Side-chain chemistry of an antibody interface with an archaeal methyltransferase domain-containing protein

A charged protein surface poses a difficult problem for a binder, since every polar group that is buried gives up water and needs a suitable partner in return. The site considered here, on an archaeal methyltransferase domain-containing protein, mixed acidic, basic and a few nonpolar side chains across helices, strands and loops. All structures and outcomes were computed, and none was measured.

Target sequence: MISKMHIEASDKILDMGAGTGRNVLLMLEYLEKGEVIGLEVGAEMKTQFGENASQYDNLTFRVLRIEQELPFEGAIDKVFISFTLHGFKQKDRINIIENAHRALKTGGKFFILDYNEFDLSKKPAFVGLYLV

Starting antibody Fv: VH: DVQLQESGPSLVKPSQTLSLTCSVTGDTIRYSSWSWIRKFPGNRLEYMGYVDDEDDTYYNPSLKSRISITRDTSKNQYYLDLNSVTTEDTATYYCANKAGFYWGQGTLVTVSA VL: DIVLTQSPATLSVTPGNSVSLSCRASQSIKKVLHWYQQKSHESPRLLIKYATKSLSGIPSRFSGSGSGTDFTLSINSVETEDFGMYFCQQKYGFPRTFGGGTKLEIK

Co-folded model of the target and the binder:
């Protein structure tokens, strides 16, 4: 799944709803100068990663609500969200998508990995790929 | 091209505060973490600390009571203040991003009466 | 603090020969060890991250190995531009610490 993002070594990546951190670790394997910014709702995850953050040069973790205004404007090469959108109401999904679009650089890409038609009984797939 | 440049005095008297500025060009400092490192005479390197994208700071315990790292995202600069210096603080001071891929040229600061 | 001990302190080599530089940690740091080169009047340059991962643009004659407590930087067929200081750095624990360095010089 992550290999389909075609991550470049210099990419700055925003992971909206980083969850267990597995996708972040996979993204880090592609990066050299690039960075991952992982977003999570709870402060507990930041505290846990704070103790481990010194091991990961190119990982920043922030406690932000992805459906509310985010402080990223035209600074991100790739935005990724996985298995998160299906848990939001349609208005909040629109806000999340608008936040992703605002965060992206010109030519940046937005990647959504979620259940097909947001139905939990169906196989996961990339739901969309957006270019800015 | 990301570039870092240290600036500040090259001579500081004992008991004073050593204050340095790192100016960053080619990218914003807003979303990343930024460090200060120093190299003593005799080639010993010491990691001094860093400031993250939320202004949280992480200082070497050997310096914790004396060090302050701050940033001004509107100027795209971050700063080192080291209080109550002695001659043992004479070193070349480097700014660098947390990953250590981008470094300034270094500035020699001598602490002398 | 995690102490990194580099050996030898000075390594004299004739260009064209191969060398190995040692870095030993006072406790396991897994693979969270990085290698820097610093030539006279220059800033440190990152060569190898996470013990074995060479950065793009670093000549292939540089390679890193090791895990746990014992780490090696190898330079195959040393060239004249390779002379200078080499430092290891751990980022496993805080504060991050550097080794004392190895000076690579012409024999």
């Amino acid at each position: 799944m992550i290999s389909k993002m075609h991550i470049e070594a210099s990419d700055k990546i925003l992971d909206m709803g980083a969850g267990t951190g597995r996708n972040v670790l996979l993204m880090l394997e592609y990066l050299e100068k690039g960075e991952v910014i992982g977003l999570e709702v709870g402060a507990e995850m930041k505290t846990q990663f704070g103790e481990n953050a010194s091991q990961y040069d190119n990982l920043t973790f922030r406690v932000l609500r992805i459906e509310q205004e985010l402080p990223f404007e035209g600074a991100i090469d790739k935005v990724f969200i996985s298995f998160t959108l299906h848990g939001f109401k349609q208005k909040d999904r629109i806000n999340i998508i608008e936040n992703a679009h605002r965060a992206l650089k010109t030519g940046g890409k937005f990647f959504i990995l979620d259940y097909n038609e947001f139905d939990l009984s169906k196989k996961p797939a990339f739901v969309g790929l957006y270019l800015v | 091209d990301v570039q870092l440049q240290e600036s500040g005095p090259s001579l500081v008297k004992p008991s004073q505060t050593l204050s340095l500025t790192c100016s960053v060009t080619g990218d914003t400092i807003r979303y990343s973490s930024w460090s200060w490192i120093r190299k003593f005479p005799g080639n010993r390197l010491e990691y001094m600390g860093y400031v993250d994208d939320e202004d949280d700071t992480y200082y070497n315990p050997s310096l914790k009571s004396r060090i302050s790292i701050t940033r001004d995202t509107s100027k795209n600069q971050y700063y080192l203040d080291l209080n109550s210096v002695t001659t043992e603080d004479t070193a070349t001071y480097y700014c660098a991003n947390k990953a250590g891929f981008y470094w300034g040229q270094g500035t020699l600061v001598t602490v002398s009466a | 603090d995690i102490v990194l001990t580099q050996s030898p302190a000075t390594l004299s080599v004739t260009p064209g020969n191969s060398v190995s530089l040692s870095c030993r940690a006072s406790q396991s740091i897994k693979k969270v060890l990085h290698w820097y080169q610093q030539k006279s009047h220059e800033s440190p340059r990152l060569l190898i991250k996470y013990a074995t991962k060479s950065l793009s643009g670093i000549p292939s004659r540089f390679s890193g190995s090791g895990s746990g407590t014992d780490f090696t930087l190898s330079i195959n067929s040393v060239e004249t531009e390779d002379f200078g200081m080499y430092f290891c750095q751990q980022k496993y624990g805080f504060p991050r610490t550097f080794g004392g360095g190895t000076k690579l010089e012409i024999k």

The prefixes H: and L: denote the binder's heavy and light chains, each numbered sequentially; unprefixed residues belong to the target. A script chose the replacements, and each trial was compared with the baseline, the best design up to that point.

Trial 1. Serine was put in place of H:Glu54 (CDR-H2), tyrosine in place of H:Phe101 (CDR-H3), and threonine in place of L:Ser54 (CDR-L2). The originals had, respectively, paired with Arg62, rested on Lys33 and grazed Glu32. The prediction was essentially unchanged binding, and the baseline stood. H:Tyr101 added a hydrogen bond to the Glu32 backbone, while H:Ser54 gave up the salt bridge and L:Thr54 made no lasting contact.

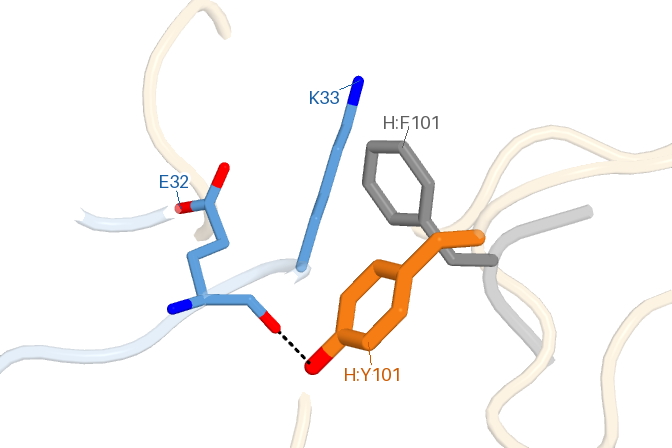
Tyrosine in place of H:Phe101 beside Glu32 and Lys33, with the old side chain gray, the new one orange and target residues blue. In every panel, a dashed line is a polar contact in that particular model; a bond that most other predictions lack is treated as absent in the text.

Trial 2. Isoleucine took the place of H:Glu54, a salt-bridge partner of Arg62, and serine that of the noncontacting L:Thr52. Much tighter binding was computed, and both replacements were carried forward. H:Ile54 lay against Arg62, which gained a salt bridge from H:Asp52. Nonpolar contact plausibly suited the arginine's long side chain while neighboring aspartates satisfied its charge, although neither replacement was tested alone.

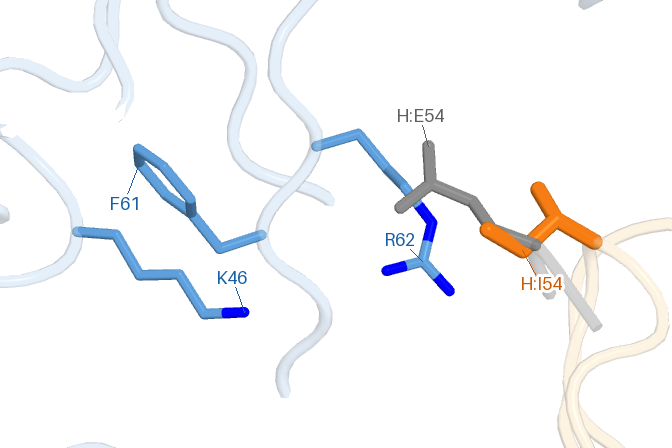
Isoleucine in place of H:Glu54, with Lys46, Phe61 and Arg62.

Trial 3. Aspartate was put in place of L:Leu55, which had rested on Glu32 from CDR-L2. The predicted outlook was strongly negative, and the baseline was kept. The complex could not be modelled reliably. Leucine probably fitted the glutamate's hydrocarbon portion, whereas aspartate offered little nonpolar surface and a like charge.

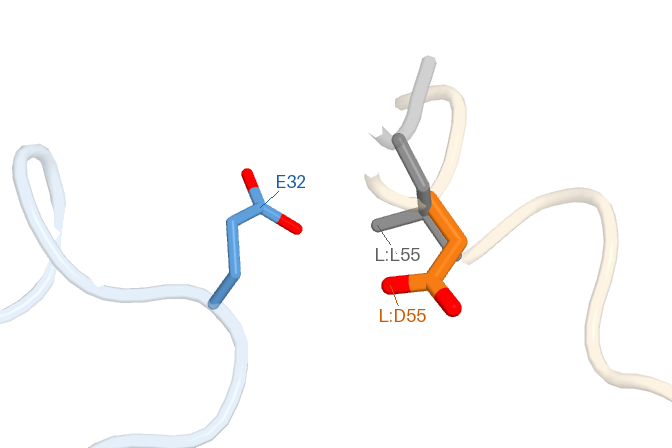
Aspartate in place of L:Leu55, with Glu32.

Trial 4. Lysine replaced H:Tyr31 (CDR-H1), and phenylalanine replaced H:Ile54 beside Arg62. The tyrosine had hydrogen-bonded to the backbone of Pro71 and Glu73 and lain against Phe72 and Ala75. The pair sharply decreased predicted affinity and was discarded. No dependable binding geometry emerged; losing the tyrosine's fit against this loop was a plausible cause, as was crowding at Arg62.

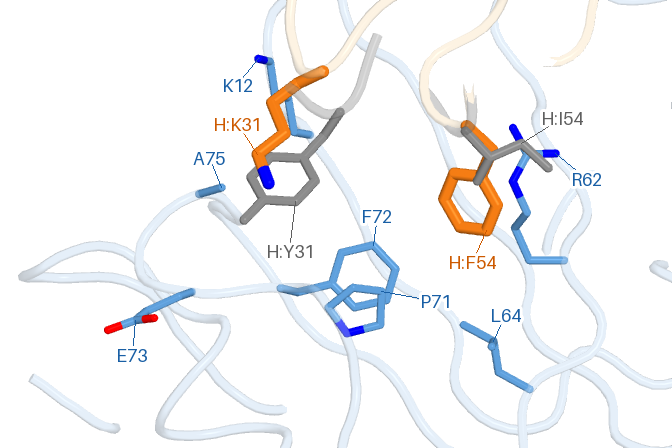
Lysine in place of H:Tyr31 and phenylalanine in place of H:Ile54, with Arg62, Pro71, Phe72, Glu73 and Ala75.

Trial 5. Aspartate replaced H:Ser32, a hydrogen-bond partner of Glu35; glutamine replaced H:Tyr102, which had leaned on Lys33; and arginine replaced the noncontacting L:Lys30. The combination was predicted to hinder binding severely and was dropped. The binder's placement became uncertain. Repulsion from Glu35 or loss of the ring beside Lys33 may have contributed.

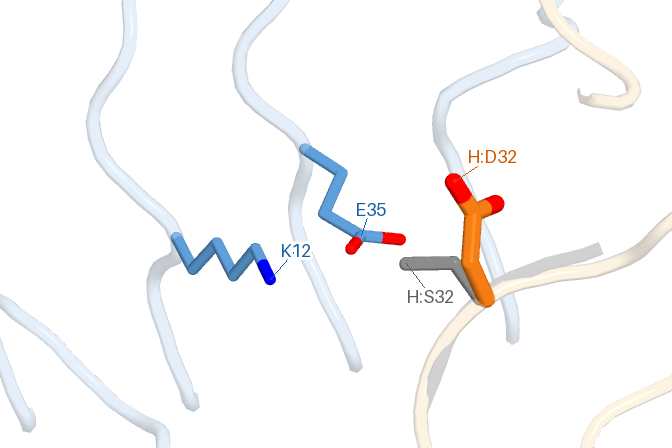
Aspartate in place of H:Ser32, with Lys12 and Glu35.

Trial 6. Phenylalanines took the places of H:Tyr31 and H:Ser32, hydrogen-bonded respectively to the Pro71 loop and Glu35, and lysine that of L:Tyr50, which had brushed Gln55, Tyr56 and Asp57. The computed verdict was destabilizing, leaving the baseline unchanged. H:Phe31 met Ile37 and Phe72, H:Phe32 met Glu35, and L:Lys50 found no stable partner. New backbone hydrogen bonds from H:Lys98 and L:Lys91 apparently did not offset those lost in CDR-H1.

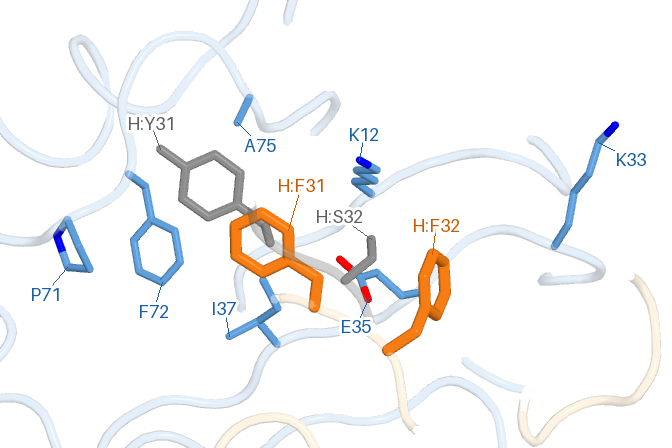
Phenylalanines in place of H:Tyr31 and H:Ser32, with Glu35, Ile37, Pro71 and Phe72.

Trial 7. Proline was put in place of H:Tyr102 and tyrosine in place of L:Leu55, which had rested on Lys33 and Glu32 respectively. The prediction was greatly reduced binding, and neither was retained. The model gave no trustworthy arrangement. Proline might have distorted CDR-H3, or the tyrosine might have been too bulky.

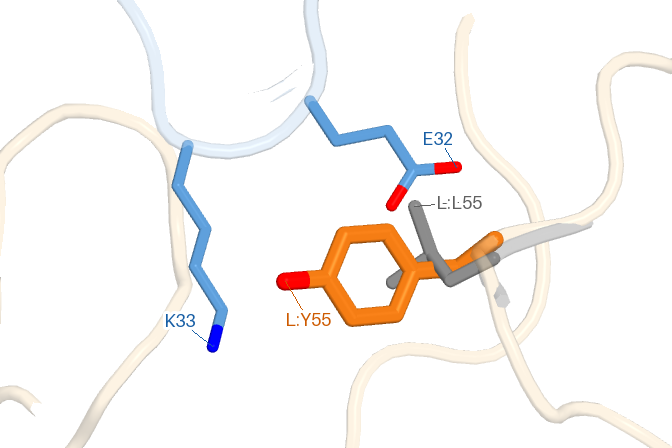
Tyrosine in place of L:Leu55, with Glu32 and Lys33.

Trial 8. Glycine replaced H:Ser32, isoleucine replaced H:Asp52, and proline replaced L:Lys30. The first two had bonded to Glu35 and Arg62 respectively; the last had no regular contact. Weaker binding was computed, and the baseline stood. H:Gly32 scarcely reached Glu35, H:Ile52 and H:Ser33 engaged Thr60, and H:Tyr102 left Lys33. The lost salt bridge to Arg62 was one likely cost.

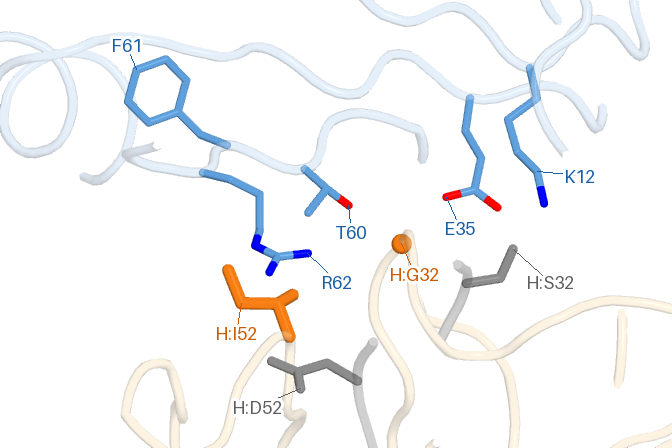
Isoleucine in place of H:Asp52 and glycine in place of H:Ser32, with Glu35, Thr60 and Arg62.

Trial 9. Glutamine replaced H:Gly100, phenylalanine replaced L:Tyr50, and leucine replaced L:Ser54. Only the tyrosine had touched the target, lightly, from Gln55 to Asp57. The predicted outlook was positive, and all three entered the baseline. L:Phe50 settled against Gln55 and Tyr56, while the other two remained out of contact. Removing the hydroxyl may have let the ring sit closer, but its contribution was not isolated.

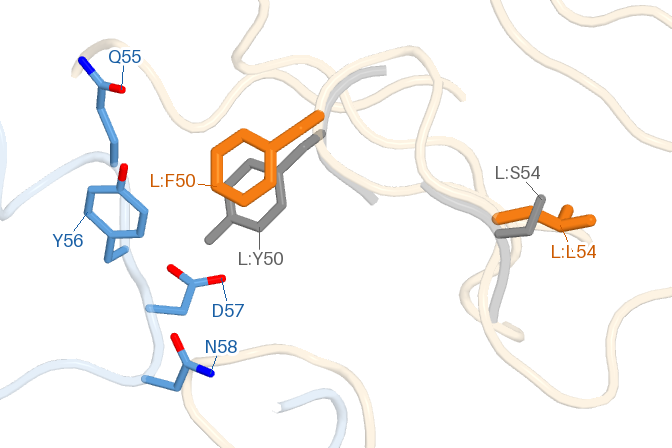
Phenylalanine in place of L:Tyr50 and leucine in place of L:Ser54, with Gln55, Tyr56 and Asp57.

Trial 10. Tyrosine was put in place of L:Phe94, a CDR-L3 residue without lasting target contact. The replacement increased predicted affinity and was carried forward. The tyrosine only grazed Ser54 and Asp57, but L:Arg96 recovered a hydrogen bond to the Ser54 backbone. The benefit may therefore have been indirect, through better positioning of that arginine.

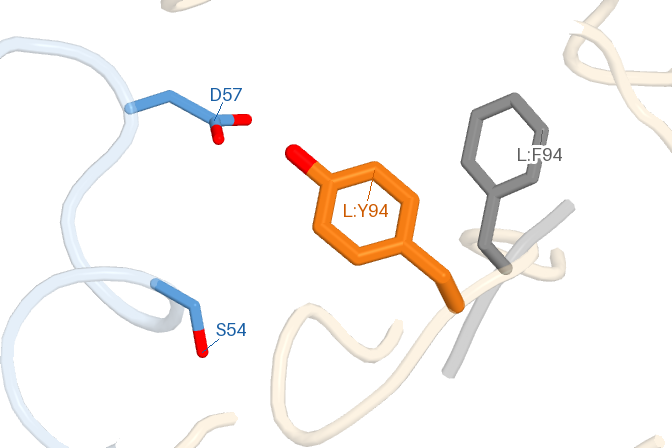
Tyrosine in place of L:Phe94, with Ser54 and Asp57.

Trial 11. Arginine replaced H:Lys98, which had lain against Asp57, and leucine replaced H:Phe101, which had covered Glu32 and Lys33. Asparagine replaced L:Arg96, the partner of Asp57 and the Ser54 backbone. The set was predicted to hinder binding and was discarded. H:Arg98 still met Asp57, H:Leu101 touched only Lys33, and L:Asn96, probably too short, lost contact. L:Lys49 traded the Leu31 backbone for Asp57, and L:Lys53 lost its salt bridge to Glu29.

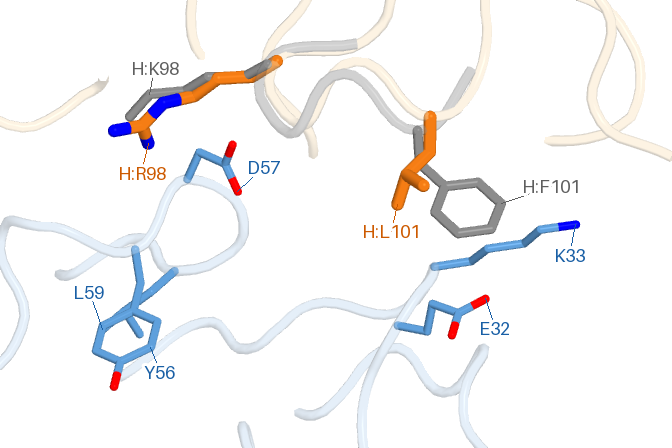
Arginine in place of H:Lys98 and leucine in place of H:Phe101, with Glu32, Lys33 and Asp57.

Trial 12. Aspartate took the place of L:Ser56, which had hydrogen-bonded to Glu32 through both backbone and side chain. The computed verdict was roughly neutral, and serine stayed. Aspartate kept the backbone bond and lay against Glu32, perhaps compensating for the proximity of like charges.

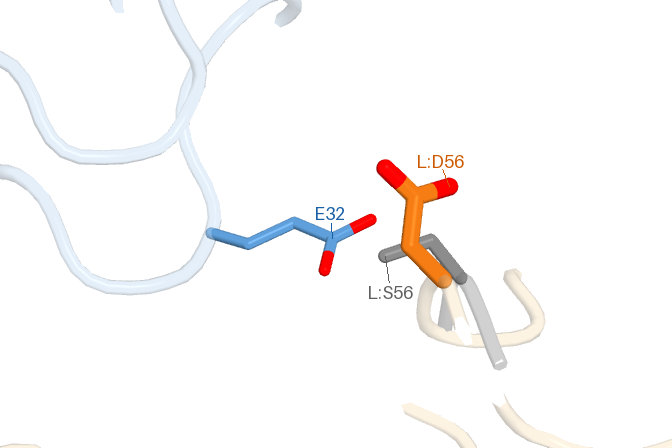
Aspartate in place of L:Ser56, with Glu32.

Trial 13. Glutamine replaced H:Asp27 and threonine replaced L:Lys91, which had formed salt bridges with Lys12 and Asp57 respectively. The prediction was greatly reduced binding, so the baseline stood. Both new residues made only marginal contact, and L:Lys49 and L:Arg96 lost their hydrogen bonds to the target backbone, although the H:Tyr31 backbone gained one to Lys12. Removing two charge pairs at once probably explained the decline.

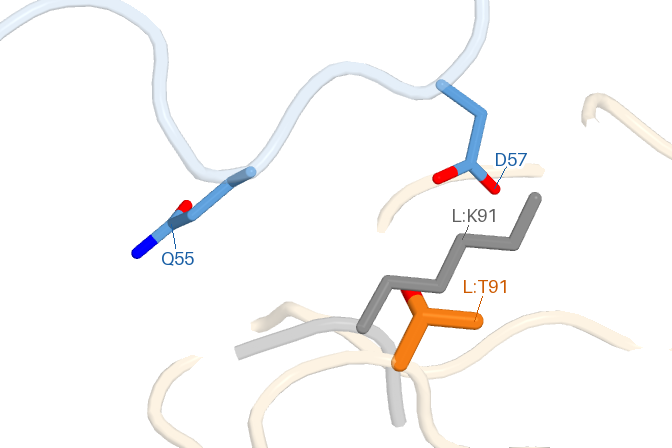
Threonine in place of L:Lys91, with Gln55 and Asp57.

Trial 14. Tryptophan was put in place of L:Leu55, beside Glu32, and lysine in place of L:Arg96, which had held Ser54 and Asp57. Weaker binding was computed, and neither was kept. L:Trp55 spanned Glu32 and Lys33, but L:Lys96 disengaged. Contacts from H:Asp27 to Lys12, H:Tyr31 to Pro71 and H:Ala99 to Asp57 also disappeared, suggesting a wider shift.

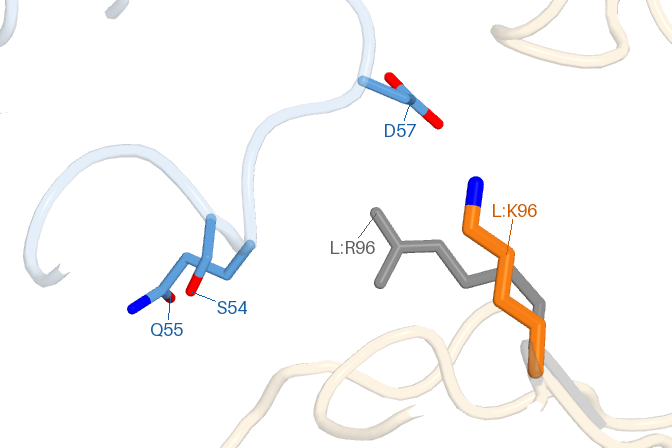
Lysine in place of L:Arg96, with Ser54, Gln55 and Asp57.

Trial 15. Methionine replaced H:Asp27, tryptophan replaced H:Tyr102, and lysine replaced L:Arg96. The originals had engaged Lys12, Lys33, and both Ser54 and Asp57, respectively. The predicted outlook was negative, and the baseline remained. H:Trp102 still rested on Lys33, but H:Met27 could not maintain the salt bridge. L:Lys96 paired with Asp57 while missing Ser54, suggesting that arginine's branched head was better able to serve both.

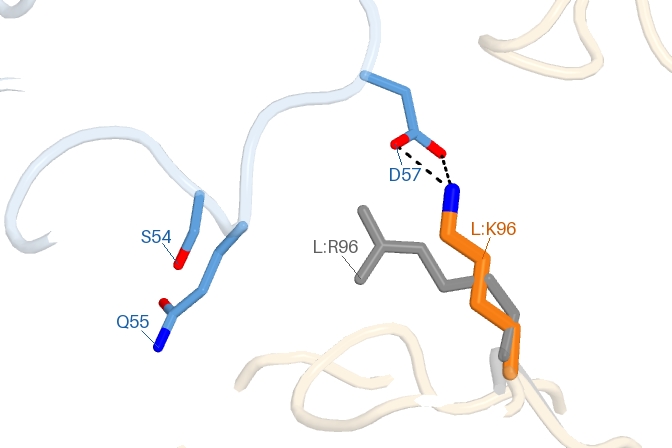
Lysine in place of L:Arg96, with Ser54, Gln55 and Asp57.

Trial 16. Tyrosine alone was put in place of H:Phe101, which had covered Glu32 and Lys33. Predicted affinity was essentially unaltered, and phenylalanine stayed. Tyrosine preserved both contacts and added a hydrogen bond to the Glu32 backbone, which perhaps only repaid the cost of displacing water.

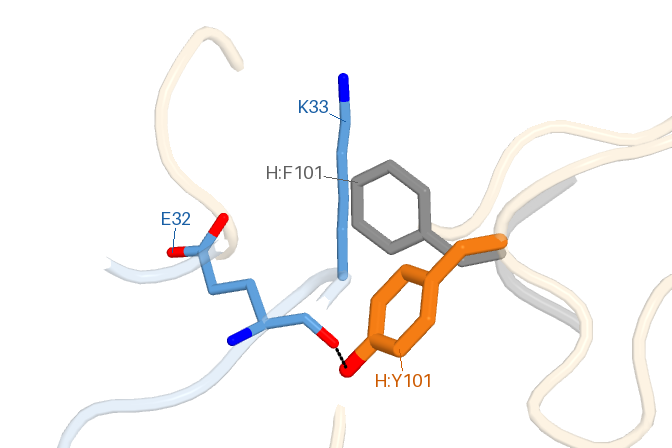
Tyrosine in place of H:Phe101, with Glu32 and Lys33.

Trial 17. Isoleucine replaced H:Ser32, hydrogen-bonded to Glu35, and valine replaced H:Ile54, beside Arg62. The pair was predicted to be about neutral for binding and was not adopted. Both rested on the same partners as before, and H:Ala99 gained contact with Asn58. The serine's hydrogen bond thus appeared dispensable where packing could substitute.

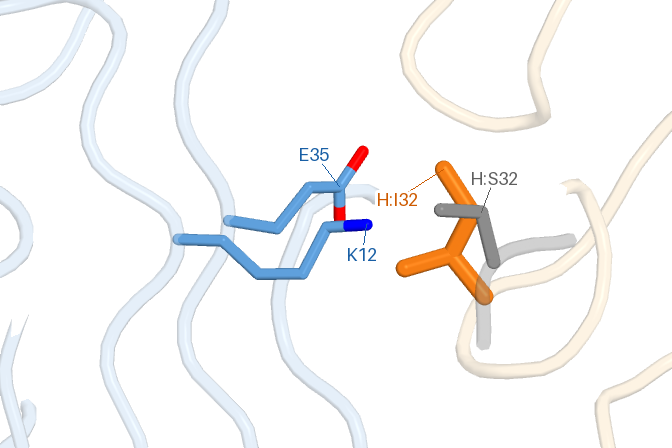
Isoleucine in place of H:Ser32, with Lys12 and Glu35.

The best design came from trial 10 and carried H:Ile54, H:Gln100, L:Phe50, L:Ser52, L:Leu54 and L:Tyr94. Its interface was modelled with confidence, and its predicted binding was far better than that of the starting antibody.

Final sequence: VH: DVQLQESGPSLVKPSQTLSLTCSVTGDTIRYSSWSWIRKFPGNRLEYMGYVDDIDDTYYNPSLKSRISITRDTSKNQYYLDLNSVTTEDTATYYCANKAQFYWGQGTLVTVSA VL: DIVLTQSPATLSVTPGNSVSLSCRASQSIKKVLHWYQQKSHESPRLLIKFASKLLSGIPSRFSGSGSGTDFTLSINSVETEDFGMYFCQQKYGYPRTFGGGTKLEIK

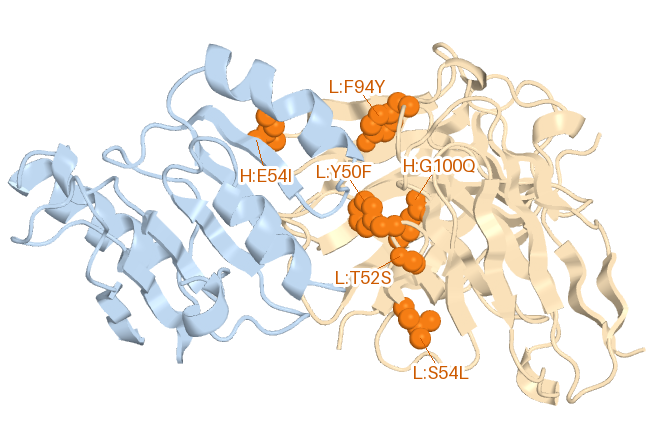
The final complex, with the target pale blue, the binder pale orange and side chains differing from the start as orange spheres.

Overall, the predictions favored complementary charges supported by nonpolar packing. The preferred design met Asp57 with L:Lys91 and L:Arg96, Lys12 with H:Asp27, Glu29 with L:Lys53, and Arg62 with H:Asp52 and H:Asp53 beside a branched aliphatic residue at H:54. Glu32 and Lys33 were best served by leucine at L:55 and aromatic rings at H:101 and H:102, and the Pro71 loop by tyrosine at H:31. Phenylalanine at L:50 accompanied a predicted gain, and tyrosine at L:94 produced one alone.

The predictions disfavored aspartate at L:55 most directly. On less certain evidence from combined replacements, they also argued against large rings there, an acid at H:32, loss of the H:31 tyrosine, and disturbance of the partners of Asp57, Lys12 or the charge of Arg62.